Designing an antibody Fv against the glucitol operon repressor

The target is the glucitol operon repressor of Mycolicibacterium smegmatis, possibly a single domain of the full protein. The site is a patch of helices, loops and a strand that mixes charged side chains, hydrophobic ones and accessible backbone.

Target sequence: MDALVGPVAETAIASFRVDATYVGVHGIDPDAGLTSPNIAEAHTNRALIAIGAKLVVLADHTKYGEIGTNVFADLRQVDTLITDDRLADADRATLAGLVGTVMTAEVTTQP

Starting Fv: VH: QVQLVESGGGLVQPGRSLRLSCAASGFTFSNYRMHWVRQVPGKGLEWVSGIQTDSDNTVYADFVKGRFTIARDNAKNSLFLQMNSLRAEDTALYYCAKDGPADTGRRGVMDVWGQGTTVTVSS VL: AIQMTQSPSSLSASVGDRVTITCRTSQTISYYLNWYQQKPGKAPKLLIYDADNLESGVPSRFSGSGYGTDFTLTISSLQPEDFATYFCQQHYGEFFAFGQGTKVEIK

Computed backbone of the complex, before any changes:
Amino acid sequence: MDALVGPVAETAIASFRVDATYVGVHGIDPDAGLTSPNIAEAHTNRALIAIGAKLVVLADHTKYGEIGTNVFADLRQVDTLITDDRLADADRATLAGLVGTVMTAEVTTQP
Amino acid sequence: QVQLVESGGGLVQPGRSLRLSCAASGFTFSNYRMHWVRQVPGKGLEWVSGIQTDSDNTVYADFVKGRFTIARDNAKNSLFLQMNSLRAEDTALYYCAKDGPADTGRRGVMDVWGQGTTVTVSS
Amino acid sequence: AIQMTQSPSSLSASVGDRVTITCRTSQTISYYLNWYQQKPGKAPKLLIYDADNLESGVPSRFSGSGYGTDFTLTISSLQPEDFATYFCQQHYGEFFAFGQGTKVEIK
Repeated sequence: MDALVGPVAETAIASFRVDATYVGVHGIDPDAGLTSPNIAEAHTNRALIAIGAKLVVLADHTKYGEIGTNVFADLRQVDTLITDDRLADADRATLAGLVGTVMTAEVTTQP
Repeated sequence: QVQLVESGGGLVQPGRSLRLSCAASGFTFSNYRMHWVRQVPGKGLEWVSGIQTDSDNTVYADFVKGRFTIARDNAKNSLFLQMNSLRAEDTALYYCAKDGPADTGRRGVMDVWGQGTTVTVSS
Repeated sequence: AIQMTQSPSSLSASVGDRVTITCRTSQTISYYLNWYQQKPGKAPKLLIYDADNLESGVPSRFSGSGYGTDFTLTISSLQPEDFATYFCQQHYGEFFAFGQGTKVEIK
């Protein structure tokens, strides 16, 4: 399976300052925000977000519209969303209005 | 006190350029997304452009894309709008506006505005 | 871009009247709708954010409601200082947009 992980994702993360918080999420939704099905994970993510100056979220297109039981952040708290190129154009436009920046990485097949 | 003061407006001919400035004070400028919004006298408001807390993340309305450039200098608490290839329809009062705090989910909520600077593009 | 339509374009009302202004959008914007007040010669001032949250320092006679495509600003008892133009603004899509404004005149 092609993934957001790899050279493009690693390059994007490496170019960010050390004063940023990086969070992978189970769900990203315009109404519900950032969510997780796991209460301990949500609590940990809230604590991590409170530490960093900038919030960077990693979520591929499969996470859009997914809603877990535990909300841990509002999308307008997100400075950068890193996603793949399979996110629908309309969905990306919606997220671009809520987050600071949307970065789209091409899905690649690694040997 | 939070304050935004625009300057650099004036009368210019079509095809010419202008650079608008916005001086910010009373808040930590580098922590906030900033916007330019324009208003034709007696008419509605139009969002022109926005810039995130760093200079690399900019967004433009379609009607100015390729002609206007938003920039910021966080060390000088200043926001700028470089307006090239000006047209008569760019005639408006240009406002500088500040977003609310991102950490409380107020991105996109313009909580403080300047008084504006007038740009008139006429042949 | 998301189209924003306010109704009415203008209205006249007496002090003490209940005033209702609507804002409709061309597609759903969830709750991402703000209301601003602008007095002649002044910059816009934030009144309501996220459809129904009153900004600090704004009188409680102002209220907002709505979700999706239909939003309302209500002034429960109009005061002389409420003479102004009111704008809705969305920030759901990639580009922000404002309604064309509603001018409120006091009789």

Every structure and every binding outcome described here is a computational prediction, not a measurement. Numbering runs sequentially along each chain. Binder residues always carry VH or VL, and all others belong to the target. Each round tests a variant against the reference, the best design so far.

In the starting model, CDR-H3 and the VL loops gather around target R76, which forms a salt bridge with VL D50 and packs against VL H91. CDR-H2 reaches target G100 and T101, while CDR-L1 meets target P30 and D31.

Does VH Q52->G + VH R107->F + VL E94->F reduce binding to the target? Yes, it is predicted to reduce it. In the reference, VH Q52 in CDR-H2 hydrogen-bonds to the backbone of G100, and VL E94 in CDR-L3 grazes A93, A96 and G97. VH R107 in CDR-H3 hydrogen-bonds to the backbone of R76 and V78, packs against R76 and V99, and pairs with D79. Glycine and phenylalanine cannot supply these polar side-chain contacts. The variant has no reliable docked structure, and no single substitution can be blamed.

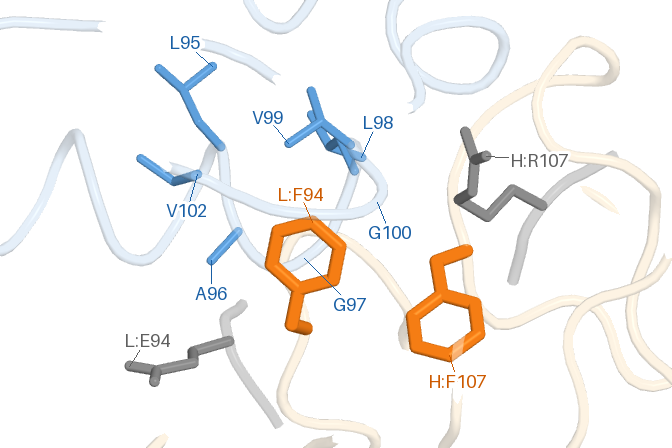
VH R107->F and VL E94->F overlaid on the reference pose near target A96 to G100, with old side chains gray, new ones orange and target residues blue. Each close-up shows one of several predicted models, with close polar atoms joined by dashes; the discussion ignores those that don't recur across predictions.

Would the VH R107->Y variant be predicted to bind weaker than the reference, or stronger? Weaker, most likely, and again the model finds no dependable placement. Arginine can donate hydrogen bonds to several backbone carbonyls at once from the end of a flexible chain. Tyrosine offers one hydroxyl on a rigid, uncharged ring, which probably cannot take over that job.

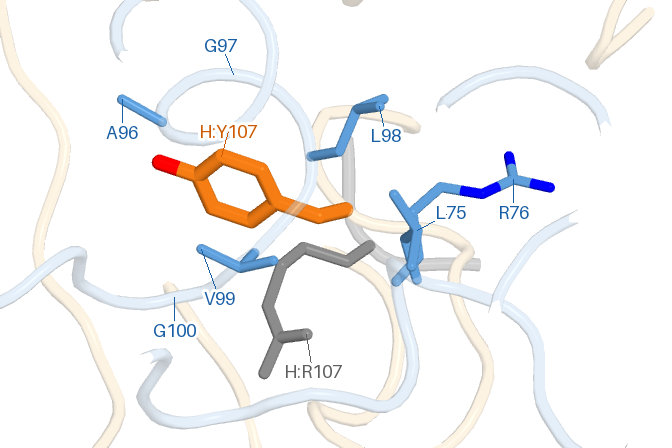
VH R107->Y overlaid on the reference pose near target R76, V99 and G100.

Does VL Y32->R make the binder stick better? No, it is expected to make binding worse. VL Y32 in CDR-L1 hydrogen-bonds to the backbone of P30 and lies against R76 and L98. The variant's pose is too uncertain to read, but arginine plausibly fits this space less well and brings a positive charge up against R76.

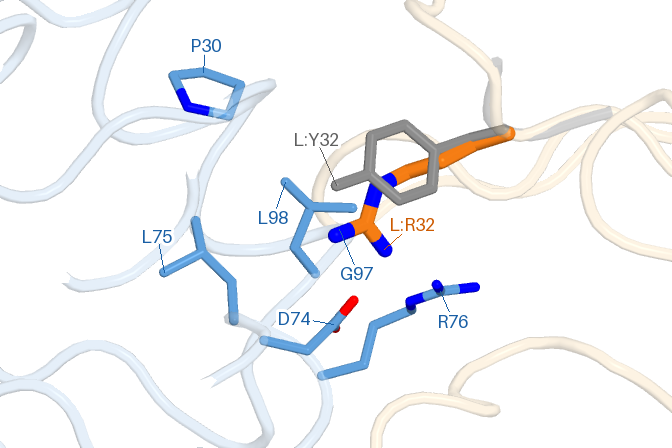
VL Y32->R overlaid on the reference pose near target P30, R76 and L98.

Does the VL Y31->R variant retain less affinity than the reference? No, it is predicted to hold more. This CDR-L1 tyrosine only brushes P30, D31, D74 and R76. The arginine hydrogen-bonds to the backbone of D31 and forms a salt bridge with D74, which apparently outweighs the like charge of nearby R76. Arginine thus has opposite effects at adjacent positions, here replacing a lightly used side chain within reach of an acid. The variant becomes the reference.

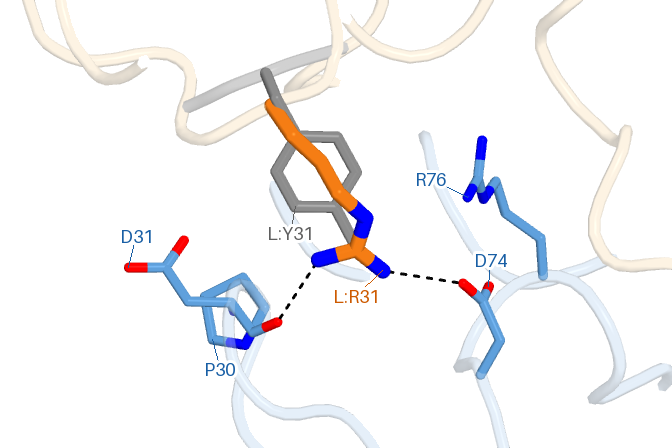
VL Y31->R with target P30, D31, D74 and R76.

Does VH Q52->E + VH T53->S + VL S30->Y reduce binding? No, predicted binding holds. VH E52 still packs on G100 but loses the glutamine's backbone hydrogen bond, and neither residue at VH 53 contacts the target steadily. VL Y30 trades the serine's hydrogen bond to D31 for packing on P30 and D31. Nearby, framework residue VL Y67 gains packing on D31, and VL Y92 on L98. Gains and losses may cancel, and the reference stays.

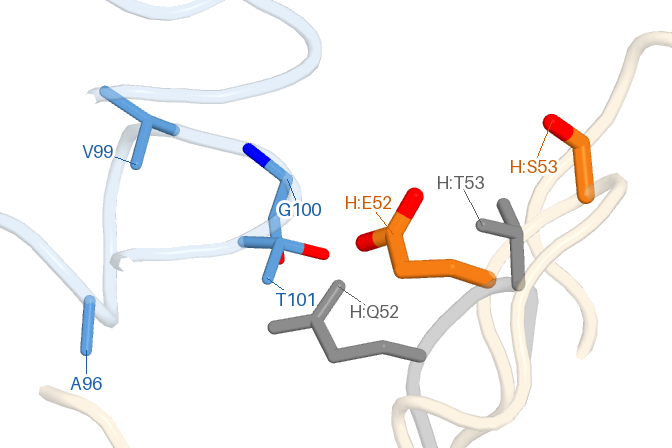
VH Q52->E and VH T53->S near target V99, G100 and T101.

Would VH N57->T + VL S30->Y + VL F96->Y be expected to bind weaker than the reference, or stronger? Stronger, most likely. In CDR-H2, VH N57 has only a glancing contact with T101 in the current reference, whereas threonine, with its hydroxyl and methyl, both hydrogen-bonds and packs there. VL Y30 again exchanges a hydrogen bond for packing on P30 and D31. VL Y96 in CDR-L3 just reaches G97, where phenylalanine had no steady contact. The credit cannot be divided, and all three substitutions are carried forward.

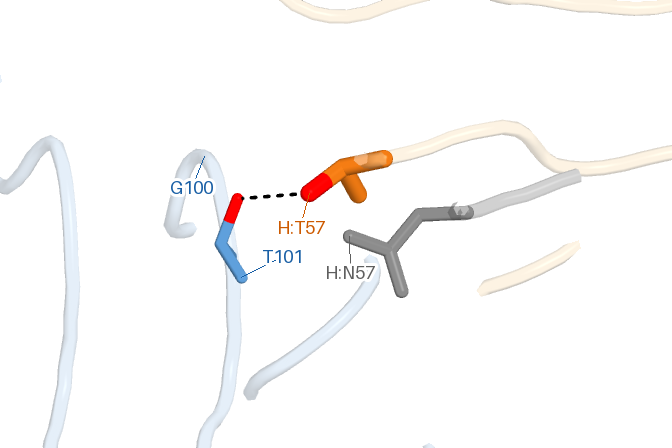
VH N57->T with target G100 and T101.

Does VH T53->E + VH A102->W + VL E94->Q improve the binder's grip? No, modelled binding is far worse. VH 53 shifts from brushing K54 to brushing G100. In CDR-H3, VH A102 lightly touches R76 and Q77, while tryptophan packs on K54 and D79. VL Q94 keeps the glutamate's packing on A93 but not on A96. Although VH R33 gains a backbone bond to A96, VH Q52 loses its packing on G100, and the hydrogen bonds from VH T57 to T101 and VH D103 to Q77 disappear. The bulky ring may displace the loops, though it is not tested alone.

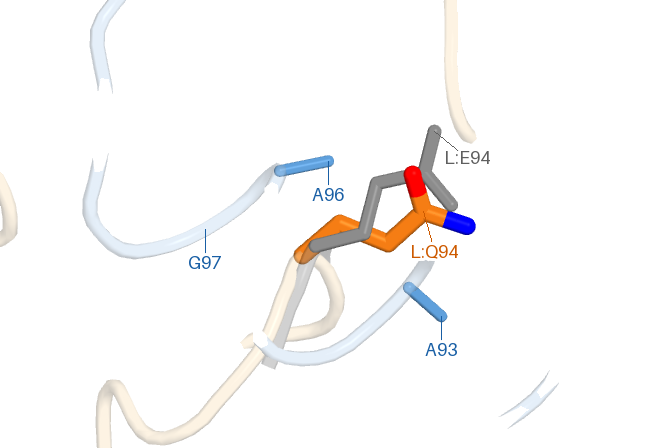
VL E94->Q with target A93, A96 and G97.

Does the VH V109->I variant retain less affinity than the reference? No, it is computed to hold more. Both side chains at this CDR-H3 position only skim R76, and VH R107 even loses its salt bridge with D79, so the contacts do not explain the gain. The variant becomes the reference.

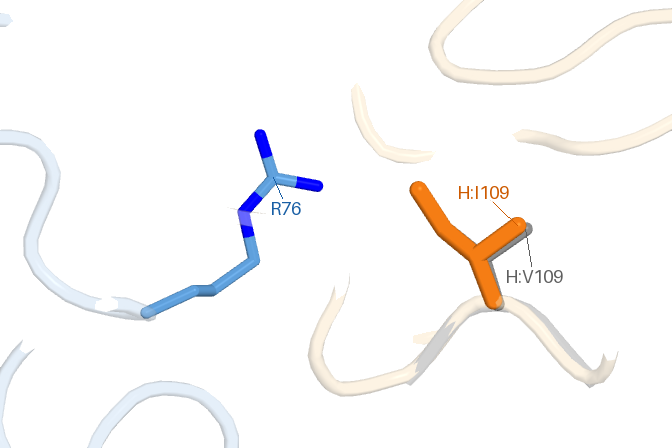
VH V109->I beside target R76.

Does VH R33->M reduce binding? Yes, the prediction is a large reduction, with no trustworthy pose. VH R33 in CDR-H1 hydrogen-bonds to the backbone of V99. Methionine is also long and flexible but has no charge or side-chain hydrogen-bond donor, which suggests that the arginine's polar tip matters.

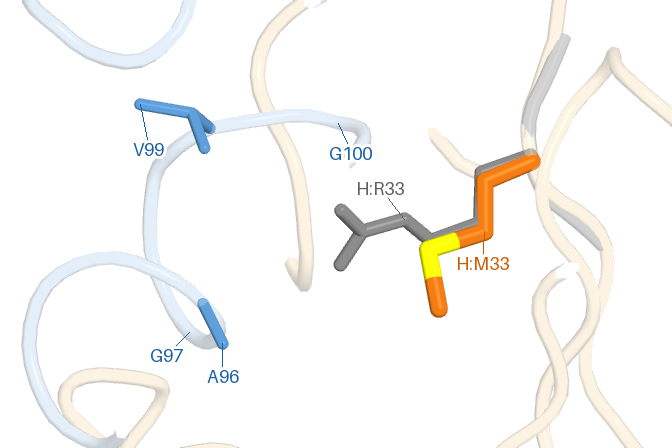
VH R33->M overlaid on the reference pose near target A96, G97, V99 and G100.

Would VH T53->S alone be predicted to bind weaker than the reference, or stronger? Probably neither; the two come out roughly equal. The threonine's faint contact with D79 goes, and the salt bridge from VH R107 to D79 returns. Together with the VH V109->I result, this suggests that the bridge is not decisive. The reference is unchanged.

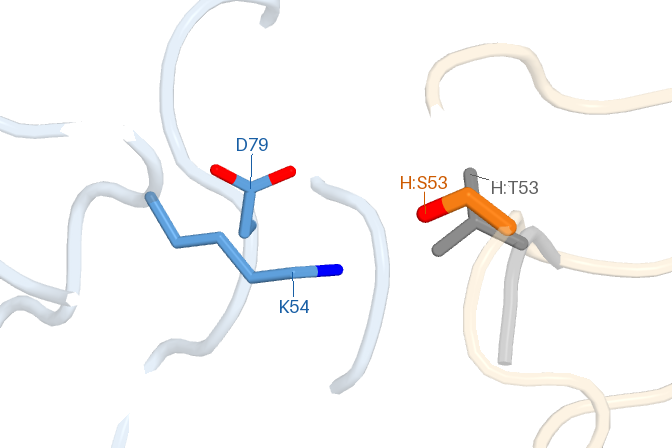
VH T53->S near target K54 and D79.

Does VH S55->A + VH A102->V + VL Y32->W make the binder stick better? No, predicted binding is much worse, and the complex cannot be placed with confidence. VH S55 and VH A102 make only marginal contacts, with T101 and with R76 and Q77 respectively. VL Y32 is more deeply engaged, and tryptophan is larger and lacks the hydroxyl suited to the P30 backbone. That makes it a suspect, although this is also another losing variant that enlarges VH A102.

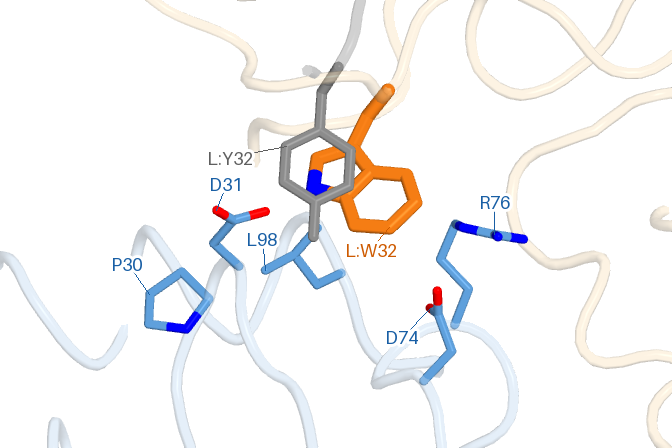
VL Y32->W with target P30, D31, R76 and L98.

Does VH R33->N + VH T57->N + VL Y92->L retain less affinity than the reference? Yes, far less is expected. The short VH N33 loses the bond to V99 and makes no steady contact, while VH N57 keeps the hydrogen bond to T101. In CDR-L3, VL L92 packs on L98 instead of the tyrosine's P30 and T94. VH Q52 gains a backbone bond to G100, but VH R107 stops packing there. The result fits a need for VH R33, though the other substitutions may contribute.

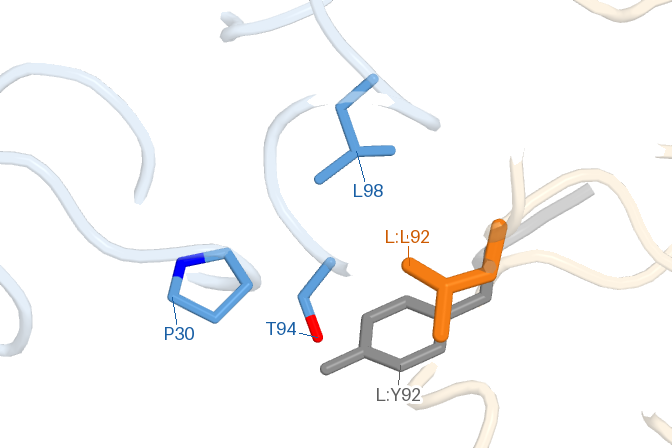
VL Y92->L with target P30, T94 and L98.

Does VH Q52->E + VH T53->S + VL N53->K reduce binding? No, it is predicted to increase it. VH E52 packs on G100 as the glutamine does, VH S53 gives up a faint touch on D79, and VL 53 in CDR-L2 has no steady contact before or after. Elsewhere, VH D54 gains a hydrogen bond to T101 and VH R107 regains D79. The benefit may be indirect, and since the same VH pair appears in an earlier neutral variant, its source is unclear. All three substitutions enter the reference.

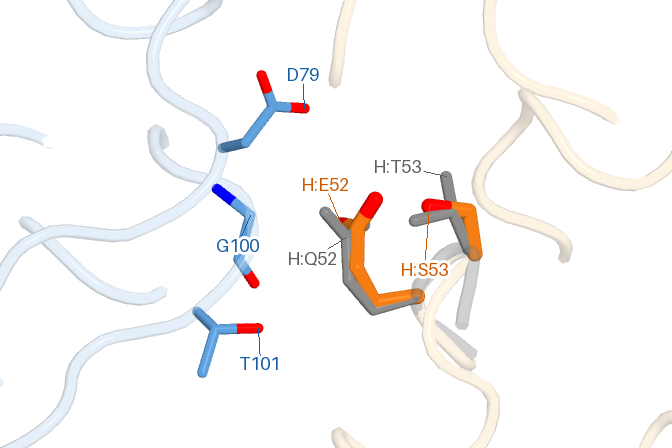
VH Q52->E and VH T53->S near target D79, G100 and T101.

Would the VL F95->R variant be expected to bind weaker than the reference, or stronger? Probably neither. This CDR-L3 position has no steady target contact with either side chain, so the new charge has no evident partner. Neighbouring VL E94 gains packing on A96 without an appreciable predicted benefit, and the reference stays.

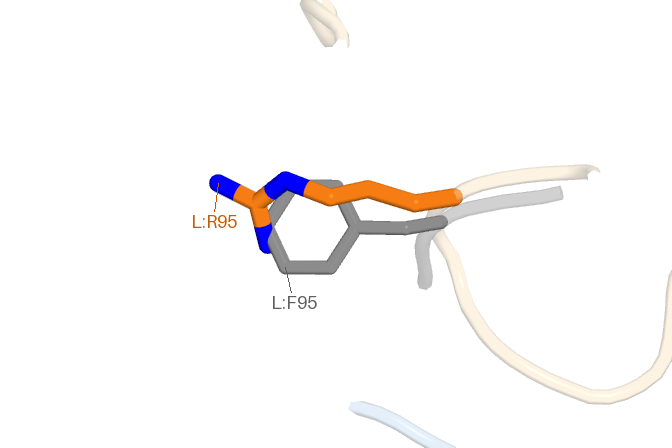
VL F95->R, with no target residue close enough to be drawn.

The best design overall carries VH Q52->E + VH T53->S + VH N57->T + VH V109->I + VL S30->Y + VL Y31->R + VL N53->K + VL F96->Y. It is predicted to bind far better than the start, with a confidently modelled interface.

Final Fv: VH: QVQLVESGGGLVQPGRSLRLSCAASGFTFSNYRMHWVRQVPGKGLEWVSGIESDSDTTVYADFVKGRFTIARDNAKNSLFLQMNSLRAEDTALYYCAKDGPADTGRRGIMDVWGQGTTVTVSS VL: AIQMTQSPSSLSASVGDRVTITCRTSQTIYRYLNWYQQKPGKAPKLLIYDADKLESGVPSRFSGSGYGTDFTLTISSLQPEDFATYFCQQHYGEFYAFGQGTKVEIK

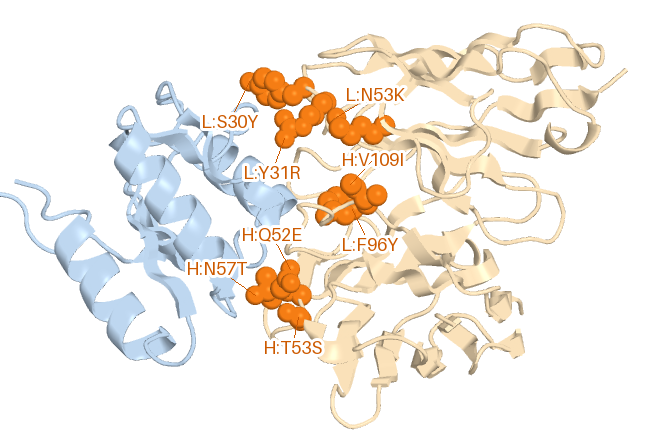
The final complex, with the target pale blue, the binder pale orange and side chains that differ from the start as orange spheres.

The predictions favor a binder that surrounds target R76, with an acid at VL 50, histidine at VL 91, tyrosine at VL 32 and backbone hydrogen bonds from VH D103 and VH G105 to Q77 and R76. They favor long hydrogen-bond donors for the target's backbone, namely arginine at VH 33 for V99 and at VH 107 for R76 and V78. Acidic D31 and D74 suit arginine at VL 31, and isoleucine is preferred to valine at VH 109. With less direct evidence, P30 suits tyrosines at VL 30 and VL 92, and T101 suits small polar residues at VH 54 and VH 57.

The predictions disfavor replacing VH R33, VH R107 or VL Y32 and, more tentatively, adding bulk at VH 102. Extra contacts or charges alone are no guarantee, especially when the established hydrogen bonds are lost along the way.